The starting design is a nanobody (VHH) that lays its CDR3 across the strands of a DUF2283 domain-containing protein from Bacillus, while its other contacts reach mostly into the adjoining loops.

Target: MKRKITYDQTIDIGYIYITPSTENVSIKETIELDVNECINVDIDQENRVAGLELFAEEAEVLRHTPVYEDEYSLRLTDQDVLSTYHLSGVEFHFSKPDHQGLIGFKLVDPLK

Starting nanobody: QVQLVETGGGLVQPGGSLRLSCTASGFTFSIFDMRWVRQAPGKGLEWLSGIKAKGGYRTYADSVKGRFTISRDNAKNTLYLQMNSLQPDDTAVYFCAAILSPGSNPDDWGEYKIYWGQGTQVTVSS

Predicted starting complex, target first:
Amino acid sequence: MKRKITYDQTIDIGYIYITPSTENVSIKETIELDVNECINVDIDQENRVAGLELFAEEAEVLRHTPVYEDEYSLRLTDQDVLSTYHLSGVEFHFSKPDHQGLIGFKLVDPLK
Amino acid sequence: QVQLVETGGGLVQPGGSLRLSCTASGFTFSIFDMRWVRQAPGKGLEWLSGIKAKGGYRTYADSVKGRFTISRDNAKNTLYLQMNSLQPDDTAVYFCAAILSPGSNPDDWGEYKIYWGQGTQVTVSS
Repeated sequence: MKRKITYDQTIDIGYIYITPSTENVSIKETIELDVNECINVDIDQENRVAGLELFAEEAEVLRHTPVYEDEYSLRLTDQDVLSTYHLSGVEFHFSKPDHQGLIGFKLVDPLK
Repeated sequence: QVQLVETGGGLVQPGGSLRLSCTASGFTFSIFDMRWVRQAPGKGLEWLSGIKAKGGYRTYADSVKGRFTISRDNAKNTLYLQMNSLQPDDTAVYFCAAILSPGSNPDDWGEYKIYWGQGTQVTVSS
């Protein structure tokens, strides 16, 4: 399954659907990632991450096709992982030690 | 009933300055990310600058970085663009846009909604 990923160059914003975009998801809240203000996280009513809003430089990586993806992971670039951040069952991967330069994620508690 | 109205455009000489305002009504301004975008004669839309709802993070296109400053006053429901060192290539209609992203509201998850203003003309000419 390929995740829906969108980038709108006219307004420089990106979105990654973690929950399939075909599902009816009720969003409880949107929060800014503590370590990276260019990433907003949409939390559903079951406290799971449903989607990512990417702003500015973090959005621009979405101009390109992901390097790899499956049901449990996404890799946007070939860069090495230099830092990680965990929120609500999602392990975010960054190319810089300060949690900048999103390069992917893993769902660290996947359902089988 | 969403309405965005730009003001402050006009004719200015090269090197001059203008300040654009975008006044919002019909929605909760403070929860929307905002953008400035322009359209030069015969050209497509060019994104210029963005500001997050809380006003803390701001971005600029390379073409305007250092010359333009985006800001917002959520108490006045107003977005601003300070434009300095204007050149003829800055001639365009300038639009503000309010962005309701797919994850910003539980009932609207799935698609961006973009609300556009009507635009204000900026002309930079000798």

Every structure and binding effect here is computed, not measured. Numbering runs sequentially along each chain and follows no antibody scheme.

The binder's Arg35, Trp47, Ile99 and Ile114 surround target Ile11. In CDR2, Lys52 forms a salt bridge with target Glu32, and Tyr57 rests against nearby loops. In CDR3, Ser101, Gly103 and Gly110 supply hydrogen bonds, while Pro102, Trp109 and Tyr112 lie against the target surface.

## Variant 1: Pro106Ile

Pro106Ile leaves the modelled interaction about as strong as before. This CDR3 proline only grazes target Val25, Ser26 and Ile27, and isoleucine finds no lasting contact, so the extra hydrophobic surface apparently goes unused. The starting design remains the running best.

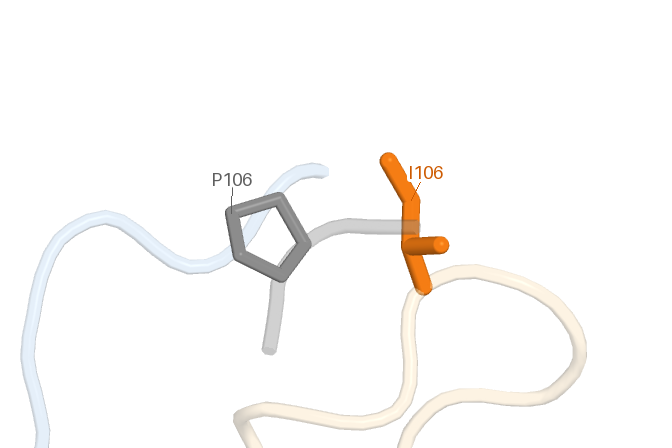
Pro106Ile is shown with the old side chain in gray and the new in orange; target residues, blue in close-ups, are too distant to appear here. Here and below, any dashes link polar atoms that lie close in one sampled model; a bond that most other predictions lack is treated as absent in the text.

## Variant 2: Gly103Ala

The predicted effect of Gly103Ala in CDR3 is neutral. Glycine's backbone hydrogen bonds to target Asp42, whereas alanine touches target Ile27 instead. A small hydrophobic contact may offset the lost bond. The edit is not kept.

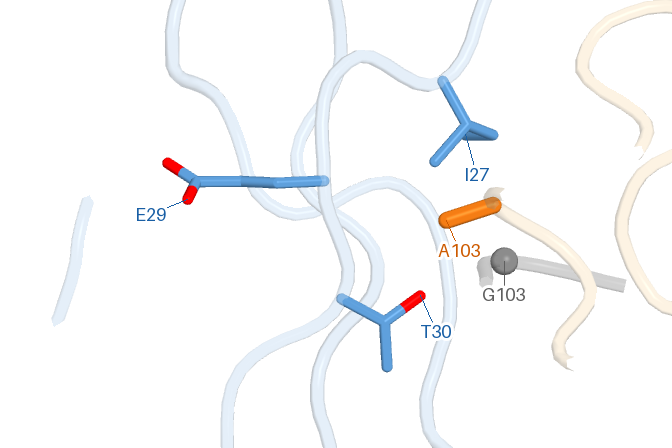
Gly103Ala appears beside target Ile27, Glu29 and Thr30.

## Variant 3: Trp109Asn

Trp109Asn brings no clear predicted gain or loss and is set aside. The CDR3 tryptophan covers a broad target patch including Tyr17, Pro20, Val25 and Ile27, while asparagine merely brushes target Lys4 and Thr6. The contacts do not explain why giving up so much packing costs so little.

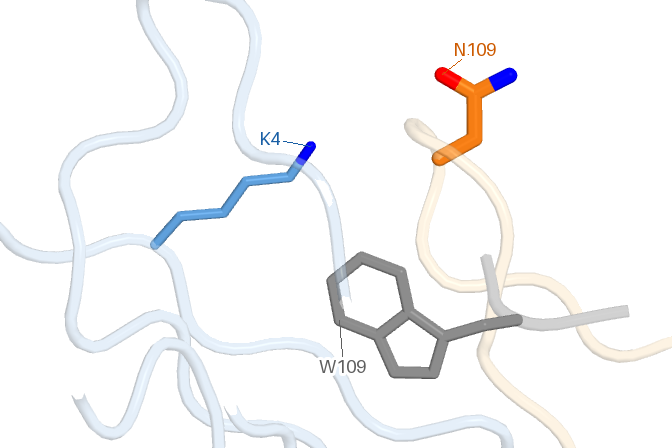
Trp109Asn is drawn with target Lys4.

## Variant 4: Gly103Tyr

Gly103Tyr is predicted to destabilize the complex. Glycine lets the backbone reach target Asp42, and a large ring may not fit so close to the target. The variant cannot be placed reliably, however, so its contacts are unknown. Glycine stays.

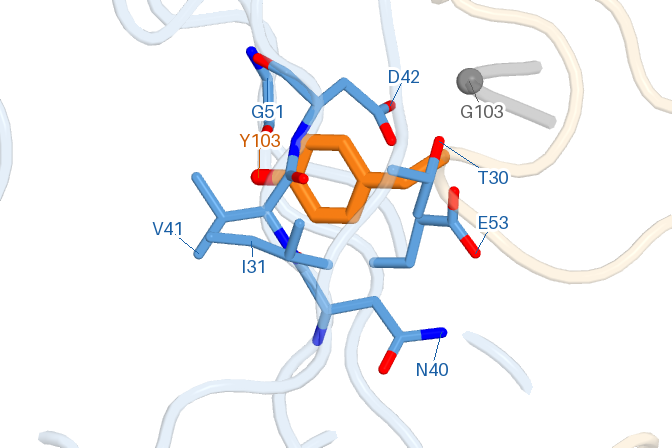
Gly103Tyr is overlaid on the earlier pose, near target Thr30, Asn40, Asp42 and Glu53.

## Variant 5: Pro102Ile

With Pro102Ile, modelled binding is essentially unchanged. The CDR3 proline's contact with target Tyr15 disappears and isoleucine finds no steady partner, but binder Tyr112 picks up target Asp8, which may compensate. The starting design is still the running best.

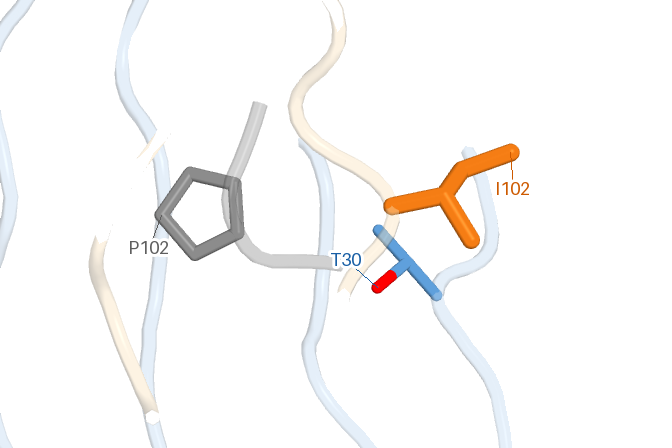
Pro102Ile is shown near target Thr30.

## Variant 6: Tyr57Phe

The modelled interaction gets stronger with Tyr57Phe. Either ring at this CDR2 position lies against target Glu37, Cys38 and Ala56, so the contacts alone do not account for the difference. Tyrosine's hydroxyl has no hydrogen bond to the target, and removing it may make the ring cheaper to bury. This variant becomes the running best.

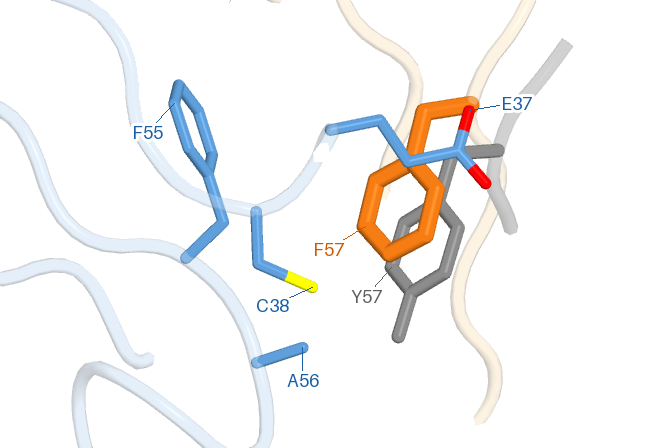
Tyr57Phe is shown with target Glu37, Cys38, Phe55 and Ala56.

## Variant 7: Ala53Pro

Adding Ala53Pro to the Tyr57Phe design gives a predicted loss. Neither residue makes steady contact with the target, so the cause is probably indirect. Proline restricts the backbone and lacks an amide hydrogen, which could disturb CDR2 next to binder Lys52. The edit is dropped.

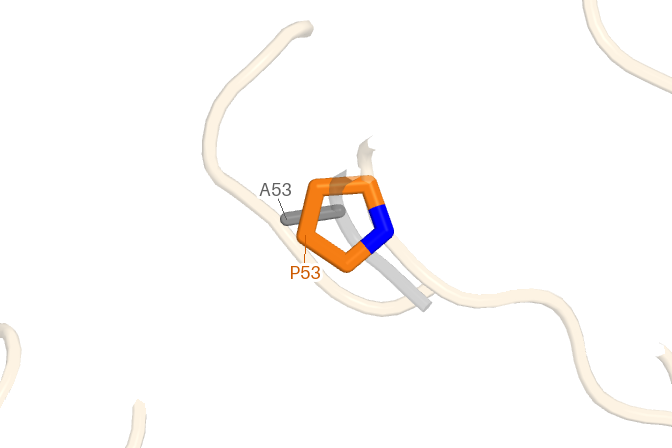
Ala53Pro is shown with no target residue near enough to draw.

## Variant 8: Trp109Tyr

Trp109Tyr makes little difference to predicted binding. Tyrosine gives up tryptophan's broad packing and its hydrogen bond to the backbone of target Glu23. Elsewhere, binder Pro102 moves from target Tyr15 to Ile27 and Asp42, binder Ser101 gains target Thr30, and binder Lys52 leaves target Phe55. These shifts may balance out, and the running best keeps its tryptophan.

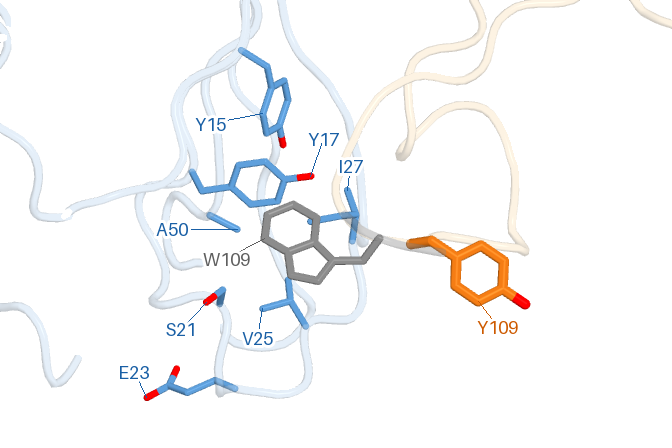
Trp109Tyr appears with target residues including Tyr17, Glu23, Val25 and Ile27.

## Variant 9: Arg35Met

For Arg35Met in CDR1, the predicted effect is negative. Arginine both touches target Ile11 and hydrogen bonds to its backbone. Methionine keeps the packing and extends it to target Ile13 but cannot donate that bond. The polar link seems to be worth more than the added packing, even with a new hydrogen bond from binder Tyr112 to target Glu53. Arginine is retained.

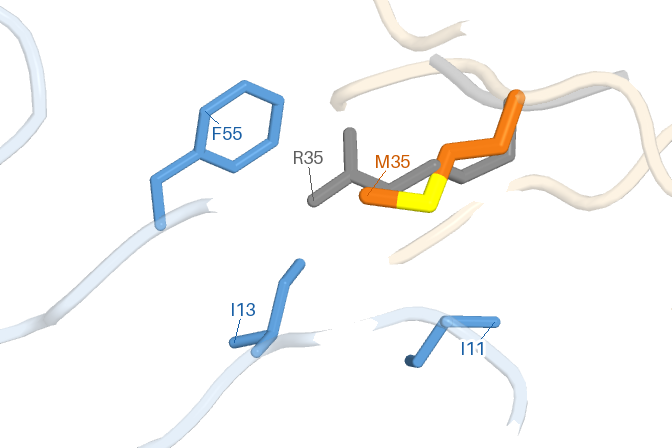
Arg35Met is drawn with target Ile11, Ile13 and Phe55.

## Variant 10: Gly110Ser

Gly110Ser produces a large predicted gain. This CDR3 position keeps its backbone hydrogen bond to target Tyr17, adds another to target Lys4 and now rests against target Ser21. Farther away, binder Arg35 gains packing and a hydrogen bond to the backbone of target Asp12, and binder Phe57 reaches target Phe55, although binder Trp116 loses target Thr10.

Serine is less flexible than glycine, so it may steady the loop in a shape that seats the whole binder better. Tyr57Phe/Gly110Ser is now the running best.

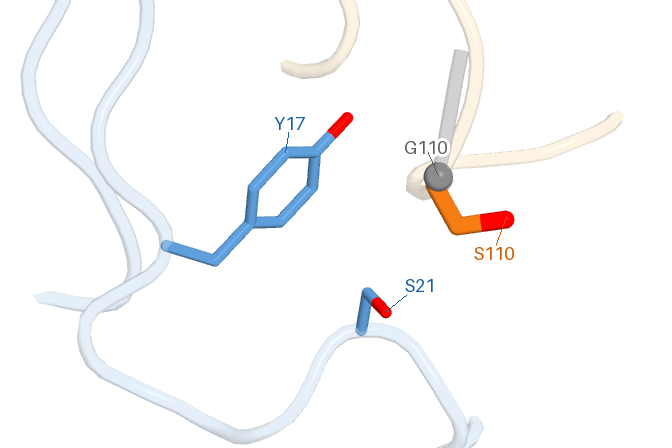
Gly110Ser is shown beside target Tyr17 and Ser21.

## Variant 11: Gly103Ile

Gly103Ile makes the modelled interaction much weaker and is not kept. The backbone bond to target Asp42 gives way to packing against target Ile27, Lys28 and Glu29. Despite some new contacts elsewhere, binder Ser101 loses its bond to target Glu53, and binder Arg35 and Ile99 lose packing on target Asp12 and Ile13, respectively. Since alanine also gives up the Asp42 bond and is tolerated in the starting design, bulk is the likelier problem for both isoleucine and tyrosine.

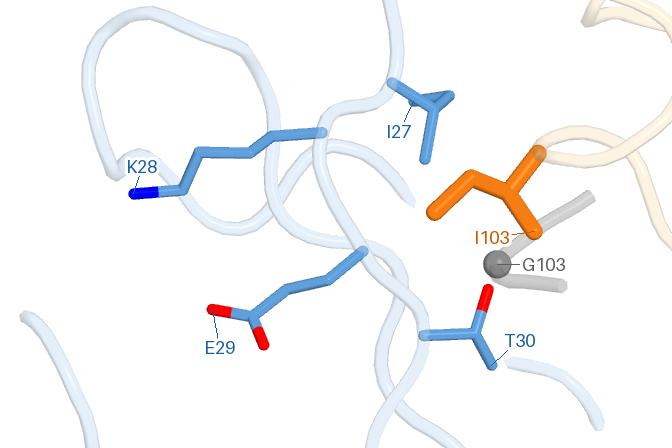
Gly103Ile appears with target Ile27, Lys28, Glu29 and Thr30.

## Variant 12: Ala53Pro

On the Tyr57Phe/Gly110Ser background, Ala53Pro is predicted to destabilize the complex severely. The position still has no lasting target contact, yet binder Arg35 lets go of target Asp12 and binder Ser101 loses its bond to target Glu53. This suggests that a changed CDR2 backbone can shift how the whole nanobody sits. Alanine stays.

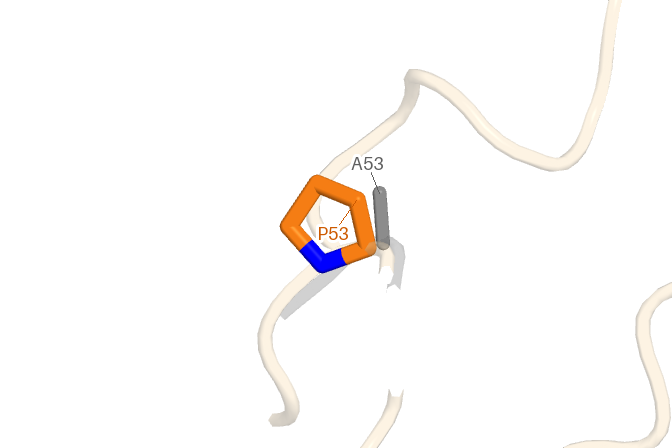
Ala53Pro is shown without target residues, as none lies close by.

## Variant 13: Tyr112Thr

A large predicted loss follows from Tyr112Thr. In the running best, this CDR3 tyrosine lies across target Thr6, Ile13 and Tyr15 and hydrogen bonds to target Glu53. Threonine also has a hydroxyl but appears too short for either job, and only skims Thr6. Binder Arg35 and Trp47 also lose target Asp12 and Thr10, respectively. The edit is discarded.

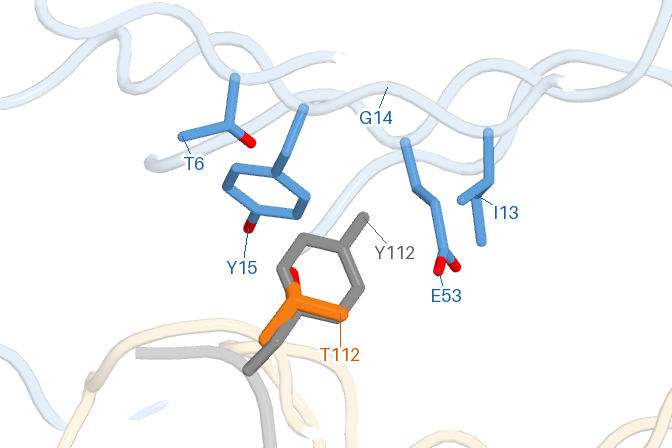
Tyr112Thr is drawn with target Thr6, Ile13, Gly14, Tyr15 and Glu53.

## Variant 14: Pro102Phe

Pro102Phe has a strongly negative predicted effect. Phenylalanine keeps proline's contacts with target Tyr15 and Tyr17 and adds target Ile13, while binder Asp33 is no longer close to the like charge of target Glu53. That looks helpful, but binder Ile99 loses Ile13 and binder Arg35 loses its packing on target Asp12. The ring may displace its neighbours, as the smaller isoleucine is tolerated in the starting design. Proline is retained.

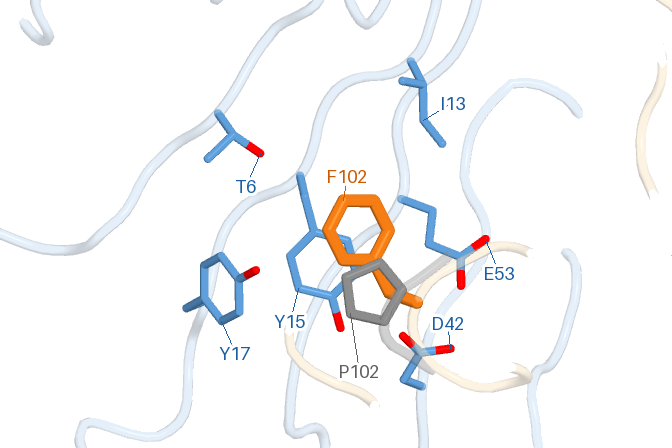
Pro102Phe appears among target residues including Ile13, Tyr15, Tyr17 and Glu53.

## Variant 15: Lys52Ser

The modelled interaction gets far weaker with Lys52Ser. Besides its salt bridge to target Glu32, this CDR2 lysine hydrogen bonds to target Asn40 and the backbone of Glu37, and lies against target Phe55. Short, uncharged serine presumably cannot replace that network, though the variant's placement is too uncertain to describe its contacts. The running best is unchanged.

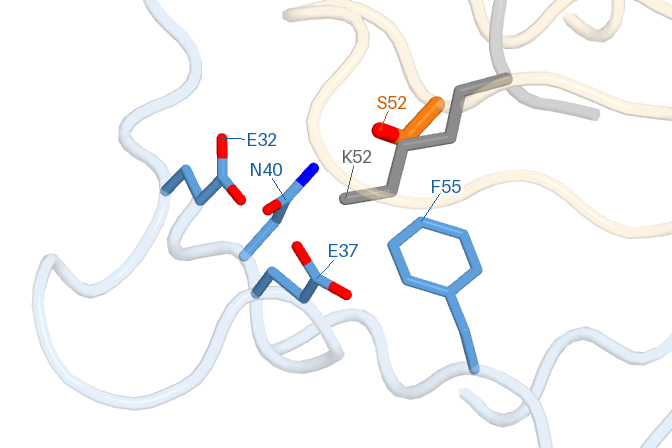
Lys52Ser is shown with target Glu32, Glu37, Asn40 and Phe55.

## Variant 16: Ser101Tyr

Ser101Tyr is predicted to destabilize the complex greatly and is not carried forward. The CDR3 serine hydrogen bonds to target Glu53, whereas tyrosine only presses against Glu53 and target Thr30. Binder Tyr112 loses its own bond to Glu53, and binder Trp109 comes off target Pro20. The ring probably crowds a polar site that suits a small hydrogen bond donor.

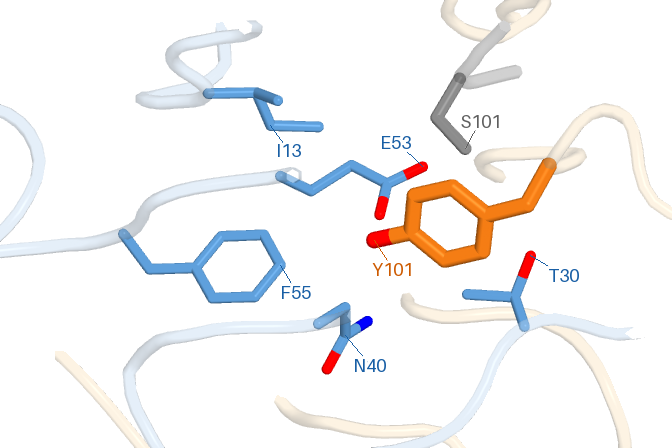
Ser101Tyr is drawn with target Ile13, Thr30, Asn40, Glu53 and Phe55.

## The final design

The overall best is Tyr57Phe/Gly110Ser, a large predicted gain over the start, with a confidently modelled interface.

Final nanobody: QVQLVETGGGLVQPGGSLRLSCTASGFTFSIFDMRWVRQAPGKGLEWLSGIKAKGGFRTYADSVKGRFTISRDNAKNTLYLQMNSLQPDDTAVYFCAAILSPGSNPDDWSEYKIYWGQGTQVTVSS

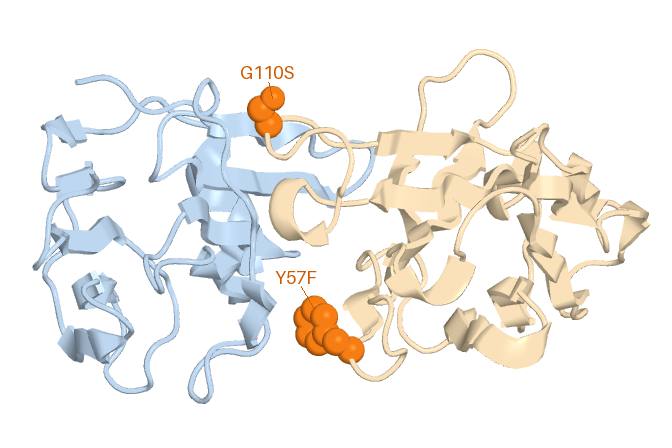
The whole final complex shows the target in pale blue and the binder in pale orange, with the Tyr57Phe/Gly110Ser side chains as orange spheres.

Against this target, the predictions favor a binder that keeps its polar anchors. These are a long, positive Lys52 facing target Glu32, Arg35 bonding to the backbone of target Ile11 and Asp12, and a small Ser101 and aromatic Tyr112 that both bond to target Glu53. They also favor phenylalanine over tyrosine at binder position 57, and serine over glycine at 110.

Binder position 103 does best small, and 102 is safest as proline. Positions 106 and 109 tolerate the replacements tried, at least before Gly110Ser, so a broad contact need not be an essential one. The predictions argue against bulky side chains at 101 and 103, phenylalanine at 102, proline at 53, and trading an anchor's hydrogen bonds for packing alone.